Engineer: The target is a bacterial cupin type-2 domain-containing protein: MTKEEFSKIDKFGVCEPNEAFAKYFIGQSFLKPLTDTKKGEFPIFNVTFEPGCRNNWHVHHAMKGGGQVLICTAGNGWYQEWGKEAVSMEAGSIVVIPANVKHWHGAKKDSWFSHITFEPAGEGTSNEWLEPVSDEEYGKLGE

The binder is a nanobody, numbered sequentially rather than by an antibody scheme: EVQLVESGGGVVQPGGSLRLSCVASRITYSLGLMAWYRQTPGNQRDWLATIDRRGITGYADSVKGRFTVSRDNAKNTVYLQMNSLRPEDTALYYCRDPEYNYWGQGTLVTVSS

The two are predicted to dock like this:
Amino acid sequence: MTKEEFSKIDKFGVCEPNEAFAKYFIGQSFLKPLTDTKKGEFPIFNVTFEPGCRNNWHVHHAMKGGGQVLICTAGNGWYQEWGKEAVSMEAGSIVVIPANVKHWHGAKKDSWFSHITFEPAGEGTSNEWLEPVSDEEYGKLGE
Amino acid sequence: EVQLVESGGGVVQPGGSLRLSCVASRITYSLGLMAWYRQTPGNQRDWLATIDRRGITGYADSVKGRFTVSRDNAKNTVYLQMNSLRPEDTALYYCRDPEYNYWGQGTLVTVSS
């Protein structure tokens, strides 16, 4: 499936390559801001992953609140917390990721994957990117 | 209300150098990954460089070897050292917090003979 074909399925759209974050992804991703932060609007993104694309392990730190919300808009993906089994995501899946939890997410090996994301309000927040999810670890996951 | 302010732009001769600064104020969080972009009239903003909180960097091919991004976390400041400047580097330069999509107002760099 091409980017153009997948863009017809994902109603929020696929936009520019995710160049700023590229060092923390294996494979190609795309990032589209859905709100206008220049107008003071709350930051919300649609993030699209090519088949096999995934981000590194990472943590959304906070002293209070925070974390990350993922809402799958199209395709099929994985979400995994450190020390737990990976969970499948499909259109309509919602994952609420607590602050201070090491996790990753991305596309399944044979599927595109898009999700909306935003960070719930929090205090003392910061984000930390960690090690890649190796081809070996990723390859152990099914369909 | 987070505010990013770039400074250090100006007019420079080809082969010259400039150092840009981006100061973040009114922050309720710790700065993580920060990036520099530039924009010429009629074009989209081009990504130039990224630096994470540990100081790990990445660069676009067009500036690699000439531009250096750095940071001072105590001052909530990110820098872009631009060396061996060319007329093609003339642009409005922006800093961005890409994790929240916050942009500065930009600082103009003109490289003219």
């Amino acid at each position: 499936m091409t980017k153009e074909e997948f863009s017809k399925i994902d109603k929020f759209g696929v936009c520019e390559p995710n160049e700023a974050f590229a060092k923390y992804f294996i494979g190609q991703s795309f990032l589209k801001p859905l709100t206008d932060t220049k107008k003071g609007e709350f930051p919300i993104f649609n993030v699209t992953f090519e088949p096999g694309c995934r981000n590194n392990w990472h943590v959304h730190h906070a002293m209070k609140g925070g974390g990350q919300v993922l809402i799958c808009t199209a395709g099929n993906g994985w979400y995994q917390e450190w020390g737990k089994e990976a969970v499948s995501m499909e259109a309509g899946s919602i994952v609420v990721i607590p602050a201070n939890v090491k996790h990753w997410h991305g596309a399944k090996k044979d599927s595109w994957f898009s999700h909306i994301t935003f960070e719930p309000a929090g205090e003392g927040t910061s984000n930390e990117w960690l090690e890649p999810v190796s081809d070996e670890e990723y390859g152990k996951l099914g369909e | 209300e987070v505010q990013l302010v770039e400074s250090g732009g100006g007019v420079v001769q080809p082969g010259g150098s400039l150092r840009l600064s981006c100061v973040a104020s009114r922050i309720t969080y710790s700065l993580g990954l920060m990036a520099w972009y530039r924009q010429t009239p009629g074009n989209q903003r081009d990504w130039l460089a990224t630096i994470d909180r540990r100081g790990i960097t990445g660069y676009a091919d067009s500036v690699k070897g000439r531009f250096t991004v750095s940071r001072d976390n105590a001052k909530n400041t990110v820098y872009l050292q631009m060396n061996s400047l060319r007329p093609e580097d003339t642009a409005l330069y922006y800093c961005r917090d890409p994790e929240y999509n916050y942009w500065g107002q930009g600082t103009l760099v003109t490289v003219s003979s």

How does it sit?

Analyst: Every structure and binding outcome here is computed, not measured. The binder's CDR1 meets target T125, F21 and Y24, while CDR2 and framework W47 cover the target's E19 to Y24 stretch. CDR3 reaches from target A20, F21 and N127 across to P33, T37, P43, F45 and E119.

Engineer: What do binder substitutions S30→A in CDR1 and R96→N in CDR3 do?

Analyst: They are predicted to improve binding. A30 keeps the backbone hydrogen bond to target T125, which needs no serine hydroxyl, while N96 loses arginine's glancing contact with target L31 and P33. Neither explains the gain, but both carry forward.

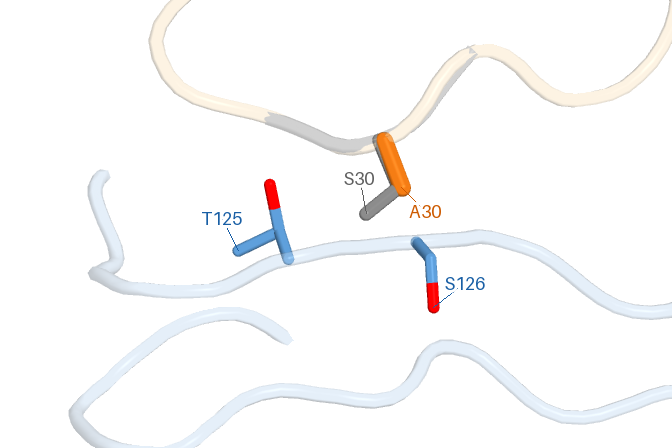
S30→A beside target T125 and S126, with the old side chain gray, the new orange and target residues blue. In every panel, a dashed line is a polar contact in that particular model; only those that persist from model to model count as bonds in the text.

Engineer: And T28→V with Y100→S?

Analyst: This mutant is predicted to impair binding severely. Y100 lies against target P43 and hydrogen-bonds to E119, whereas serine only grazes the surface, probably being too short. V28 loses a faint contact. Binder R53 gains target E128, but CDR1 releases T125.

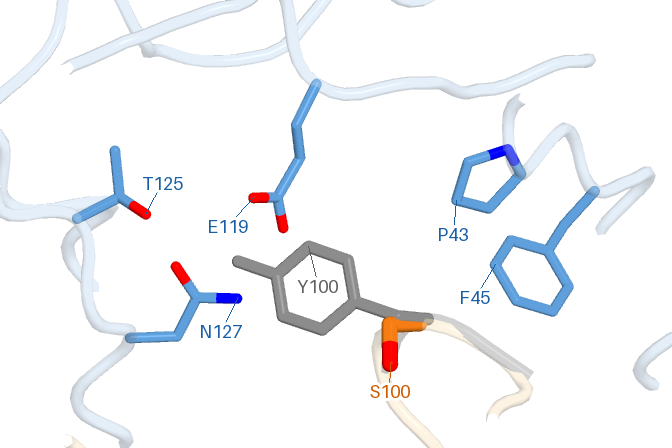
Y100→S with target P43, F45 and E119.

Engineer: What about T57→R in CDR2 with N101→D?

Analyst: They are predicted to diminish binding sharply. Position 57 still brushes target K23, and 101 keeps P33, F45 and its backbone bond to T37. Contacts don't explain the loss, though a charge beside nonpolar P33 and F45 may be costly.

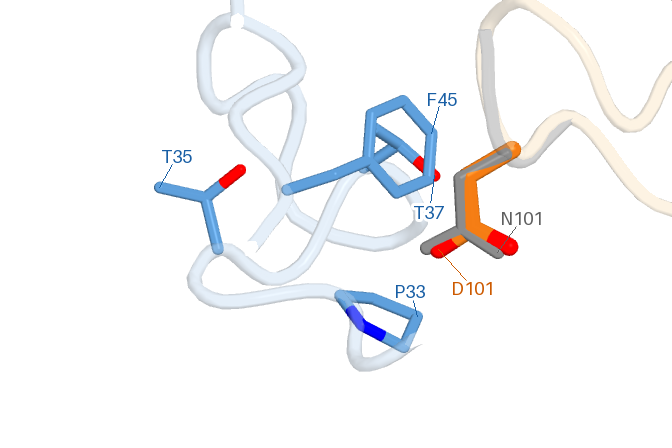
N101→D with target P33, T37 and F45.

Engineer: How does A30→K fare?

Analyst: It is predicted to impair binding. The backbone bond to target T125 disappears, as does binder Y29's packing there. Serine and alanine both permit that bond, suggesting this close approach needs a small residue.

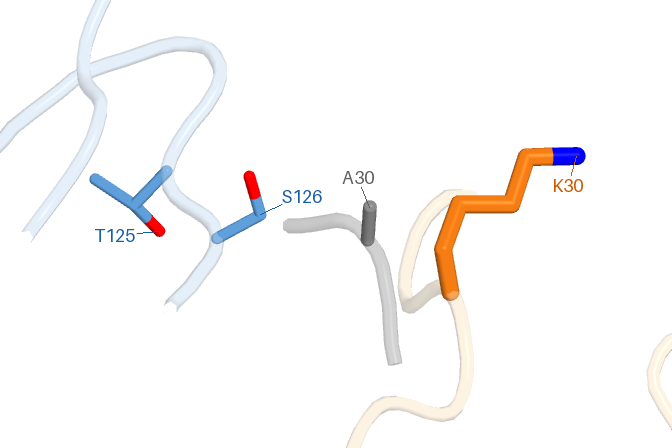
A30→K beside target T125 and S126.

Engineer: And T28→V with R54→S in CDR2?

Analyst: Together they are predicted to diminish binding. T28's light touch on target G124 and T125 goes, as does R54's on W129. The drop is milder than when T28→V accompanies Y100→S, hinting that the tyrosine matters there.

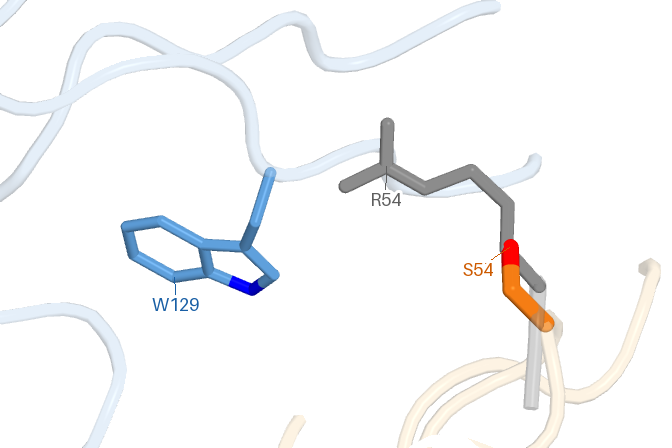
R54→S near target W129.

Engineer: What happens with G58→W in CDR2 and N96→R?

Analyst: This pair is predicted to boost binding. Glycine makes no lasting contact, but tryptophan rests against target A20, F21, K23 and Y24 and hydrogen-bonds to E19's backbone. Restored R96 skims L31 and P33. The broad ring plausibly covers unused surface, though its effect isn't isolated. Both join A30 in the best design so far.

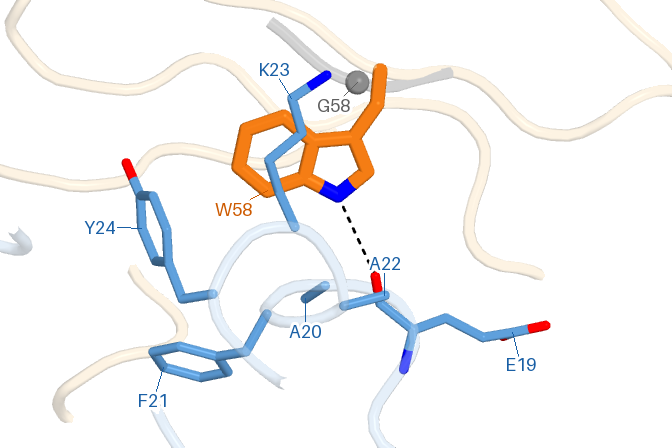
G58→W with target E19 through Y24.

Engineer: What of Y29→E with Y100→S?

Analyst: They are predicted to impair binding greatly, and no reliable pose emerges. The substitutions remove the rings that meet target T125 and P43, along with the hydroxyl bonded to E119. Either could be responsible.

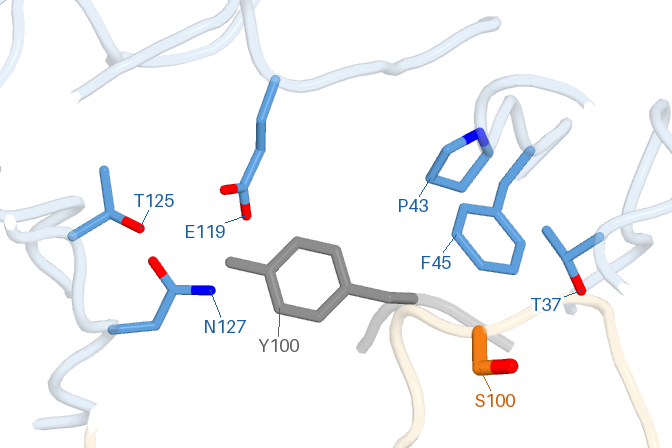
Y100→S overlaid on the earlier pose, near target P43 and E119.

Engineer: And D52→Y with P98→Y?

Analyst: These are predicted to diminish binding steeply, leaving the binder's placement uncertain. D52 hydrogen-bonds to target Y24, and P98 nestles against A20 and F21. Two bulky rings may crowd spots that compact residues already fill.

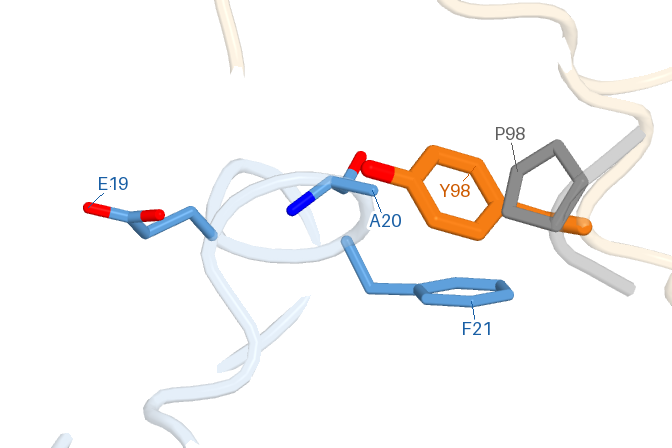
P98→Y overlaid on the earlier pose, near target A20 and F21.

Engineer: What does E99→D do in CDR3?

Analyst: It is predicted to improve binding. Aspartate keeps the contact with target F21 and the hydrogen bond to N127, while no longer packing against N127. One carbon shorter, it may make that bond with less flexibility to give up. D99 joins the best design so far.

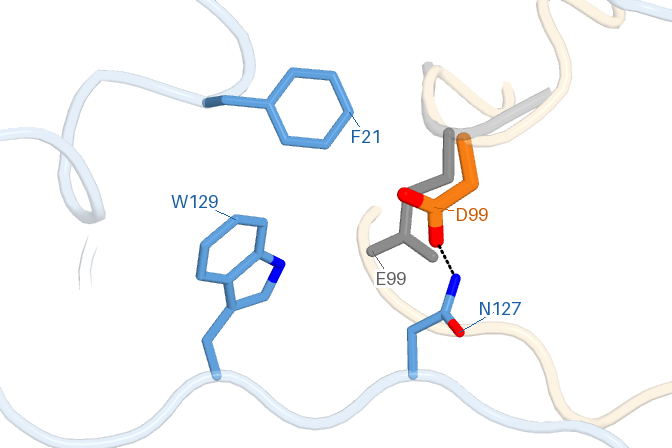
E99→D with target F21, N127 and W129.

Engineer: How about Y29→L with W58→R?

Analyst: The mutant is predicted to impair binding heavily and has no dependable pose. It gives up the rings against target T125 and the A20 to Y24 patch. Arginine would also bring positive charge near target K23, a possible penalty.

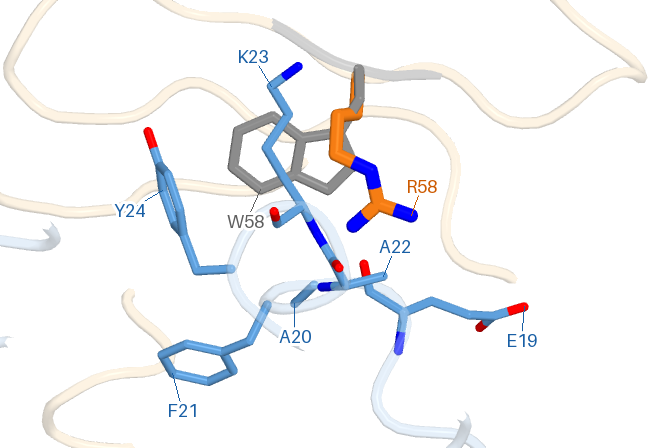
W58→R overlaid on the earlier pose, near target E19 through Y24.

Engineer: And L33→E in CDR1 with Y102→W in CDR3?

Analyst: They are predicted to diminish binding drastically, with the docking unresolved. L33 makes a nonpolar contact with target F21, where a carboxylate would probably fit poorly. Tryptophan may also be too large for Y102's place against target T37.

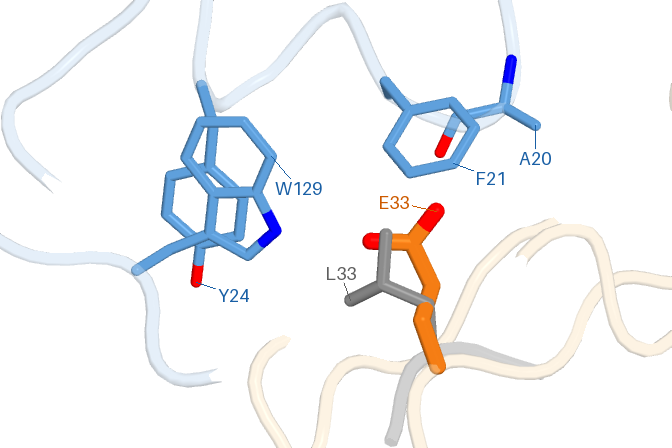
L33→E overlaid on the earlier pose, near target F21 and Y24.

Engineer: What comes of Y29→S with N101→G?

Analyst: That combination is predicted to impair binding severely. S29 swaps packing on target T125 for a hydrogen bond to its backbone. G101 still bonds to target T37 but has no side chain for P33 and F45. Binder A30 loses its bond and Y100 leaves P43. A new salt bridge from binder R53 to target E128 apparently cannot compensate.

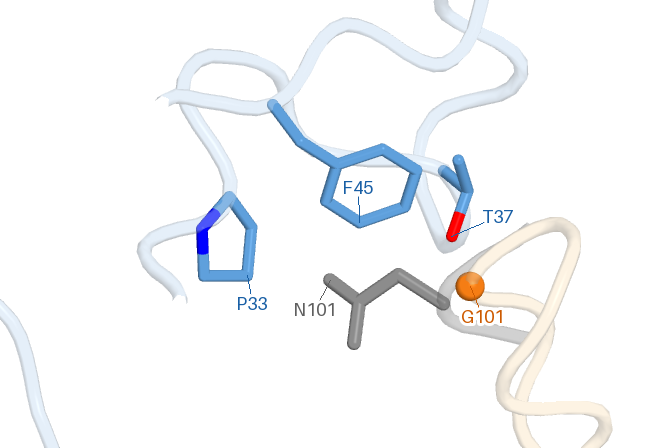
N101→G with target P33, T37 and F45.

Engineer: And P98→Q alone?

Analyst: It is predicted to diminish binding greatly. Glutamine still meets target A20 and F21, but neighboring binder D99 loses both F21 and its hydrogen bond to N127. Proline restricts the backbone, so it probably holds CDR3 in shape.

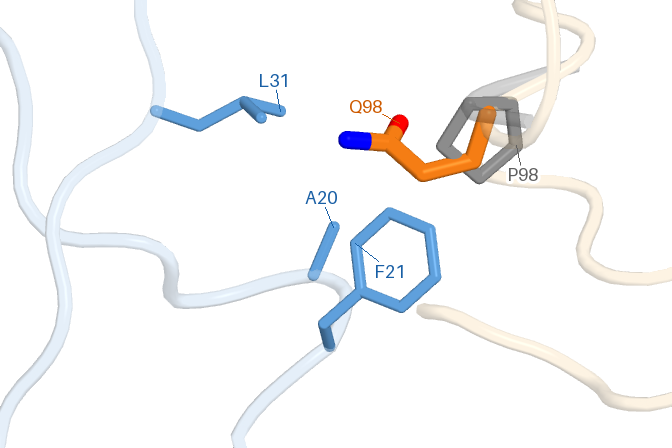
P98→Q with target A20, F21 and L31.

Engineer: What about W58→N with P98→A?

Analyst: These are predicted to impair binding. Of tryptophan's target partners, N58 retains only K23, while A98 keeps F21 but loses A20. Binder D99 again drops F21 and its hydrogen bond, now merely leaning on N127. That fits a shaping role for proline, though the two substitutions can't be separated.

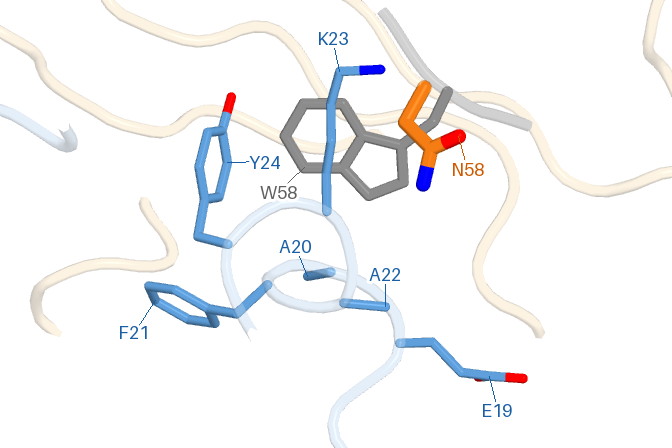
W58→N with target E19 through Y24.

Engineer: And R96→N with N101→K?

Analyst: The pair is predicted to diminish binding sharply, and no trustworthy pose results. R96 has only marginal contacts, and N96 appears in an earlier improvement, so suspicion falls on lysine. Long and charged, it may not suit asparagine's spot against target P33 and F45.

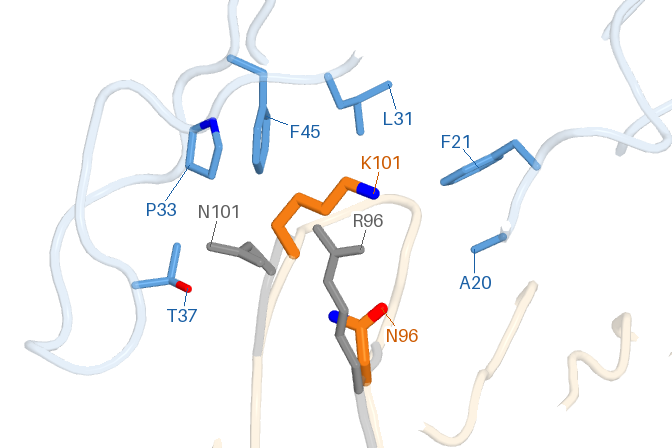
N101→K and R96→N with target L31, P33, T37 and F45.

Engineer: How do D52→E and Y102→H fare?

Analyst: They are predicted to impair binding strongly, with no settled arrangement of the complex. Glutamate's extra length could misplace the bond to target Y24, and histidine offers T37 a smaller, more polar ring. Both explanations are tentative.

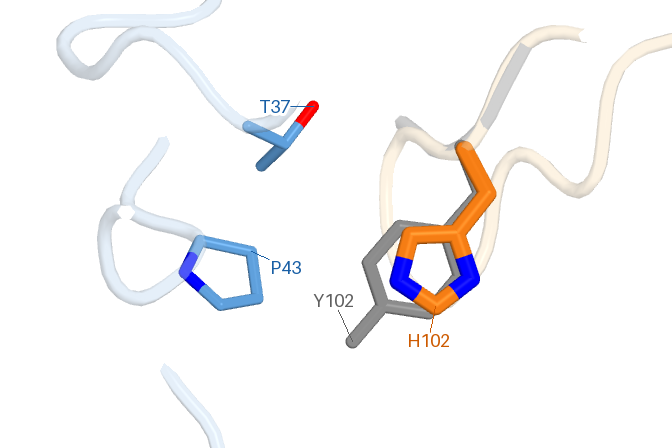
Y102→H overlaid on the earlier pose, near target T37 and P43.

Engineer: What about Y29→F with Y100→L?

Analyst: This mutant is predicted to diminish binding greatly. The pose shifts, F29 leaves target T125, and L100 only brushes T37 and P43, with no bond to E119. Binder A30 and D99 lose their hydrogen bonds too. Nonpolar bulk alone seems unable to replace this pair of tyrosines.

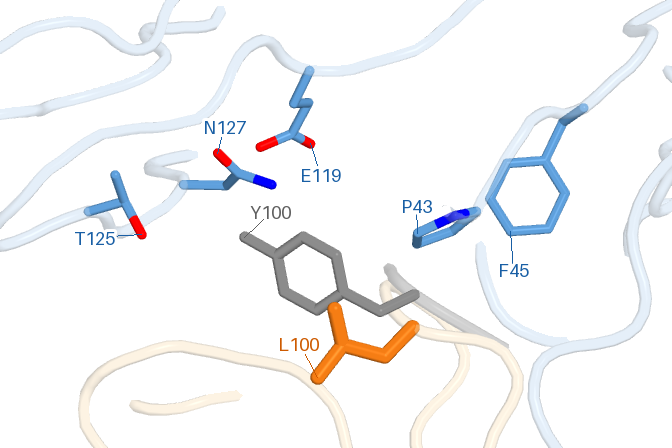
Y100→L with target P43, F45 and E119.

Engineer: Which design is best overall?

Analyst: The one carrying S30→A, G58→W and E99→D, with R96 restored. It is predicted to improve binding greatly over the start, and its interface is modelled with confidence: EVQLVESGGGVVQPGGSLRLSCVASRITYALGLMAWYRQTPGNQRDWLATIDRRGITWYADSVKGRFTVSRDNAKNTVYLQMNSLRPEDTALYYCRDPDYNYWGQGTLVTVSS

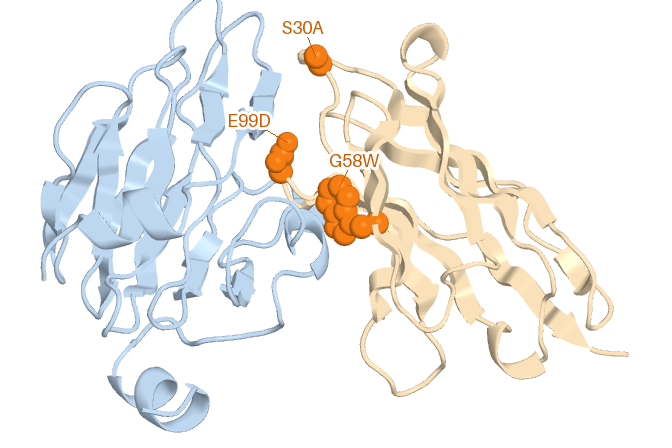
The final complex, with the target pale blue, the binder pale orange and side chains that differ from the start as orange spheres.

Engineer: What does this target want from a binder?

Analyst: The predictions favor covering the target's E19 to Y24 stretch with binder W47, T50, I56 and a broad tryptophan at 58, alongside nonpolar L33 against F21 and short D52 bonded to Y24. Near target T125, they favor Y29 and a small residue at 30.

In CDR3, they prefer rigid proline at 98, aspartate at 99 for target N127, tyrosine at 100 for P43 and E119, neutral asparagine at 101 for P33 and F45, and tyrosine at 102 for T37.

They disfavor a long side chain at 30 and replacing P98. With less certainty, because the evidence comes from paired substitutions, they also disfavor charge at 33 or 101, enlarging D52, and giving up the interface aromatics.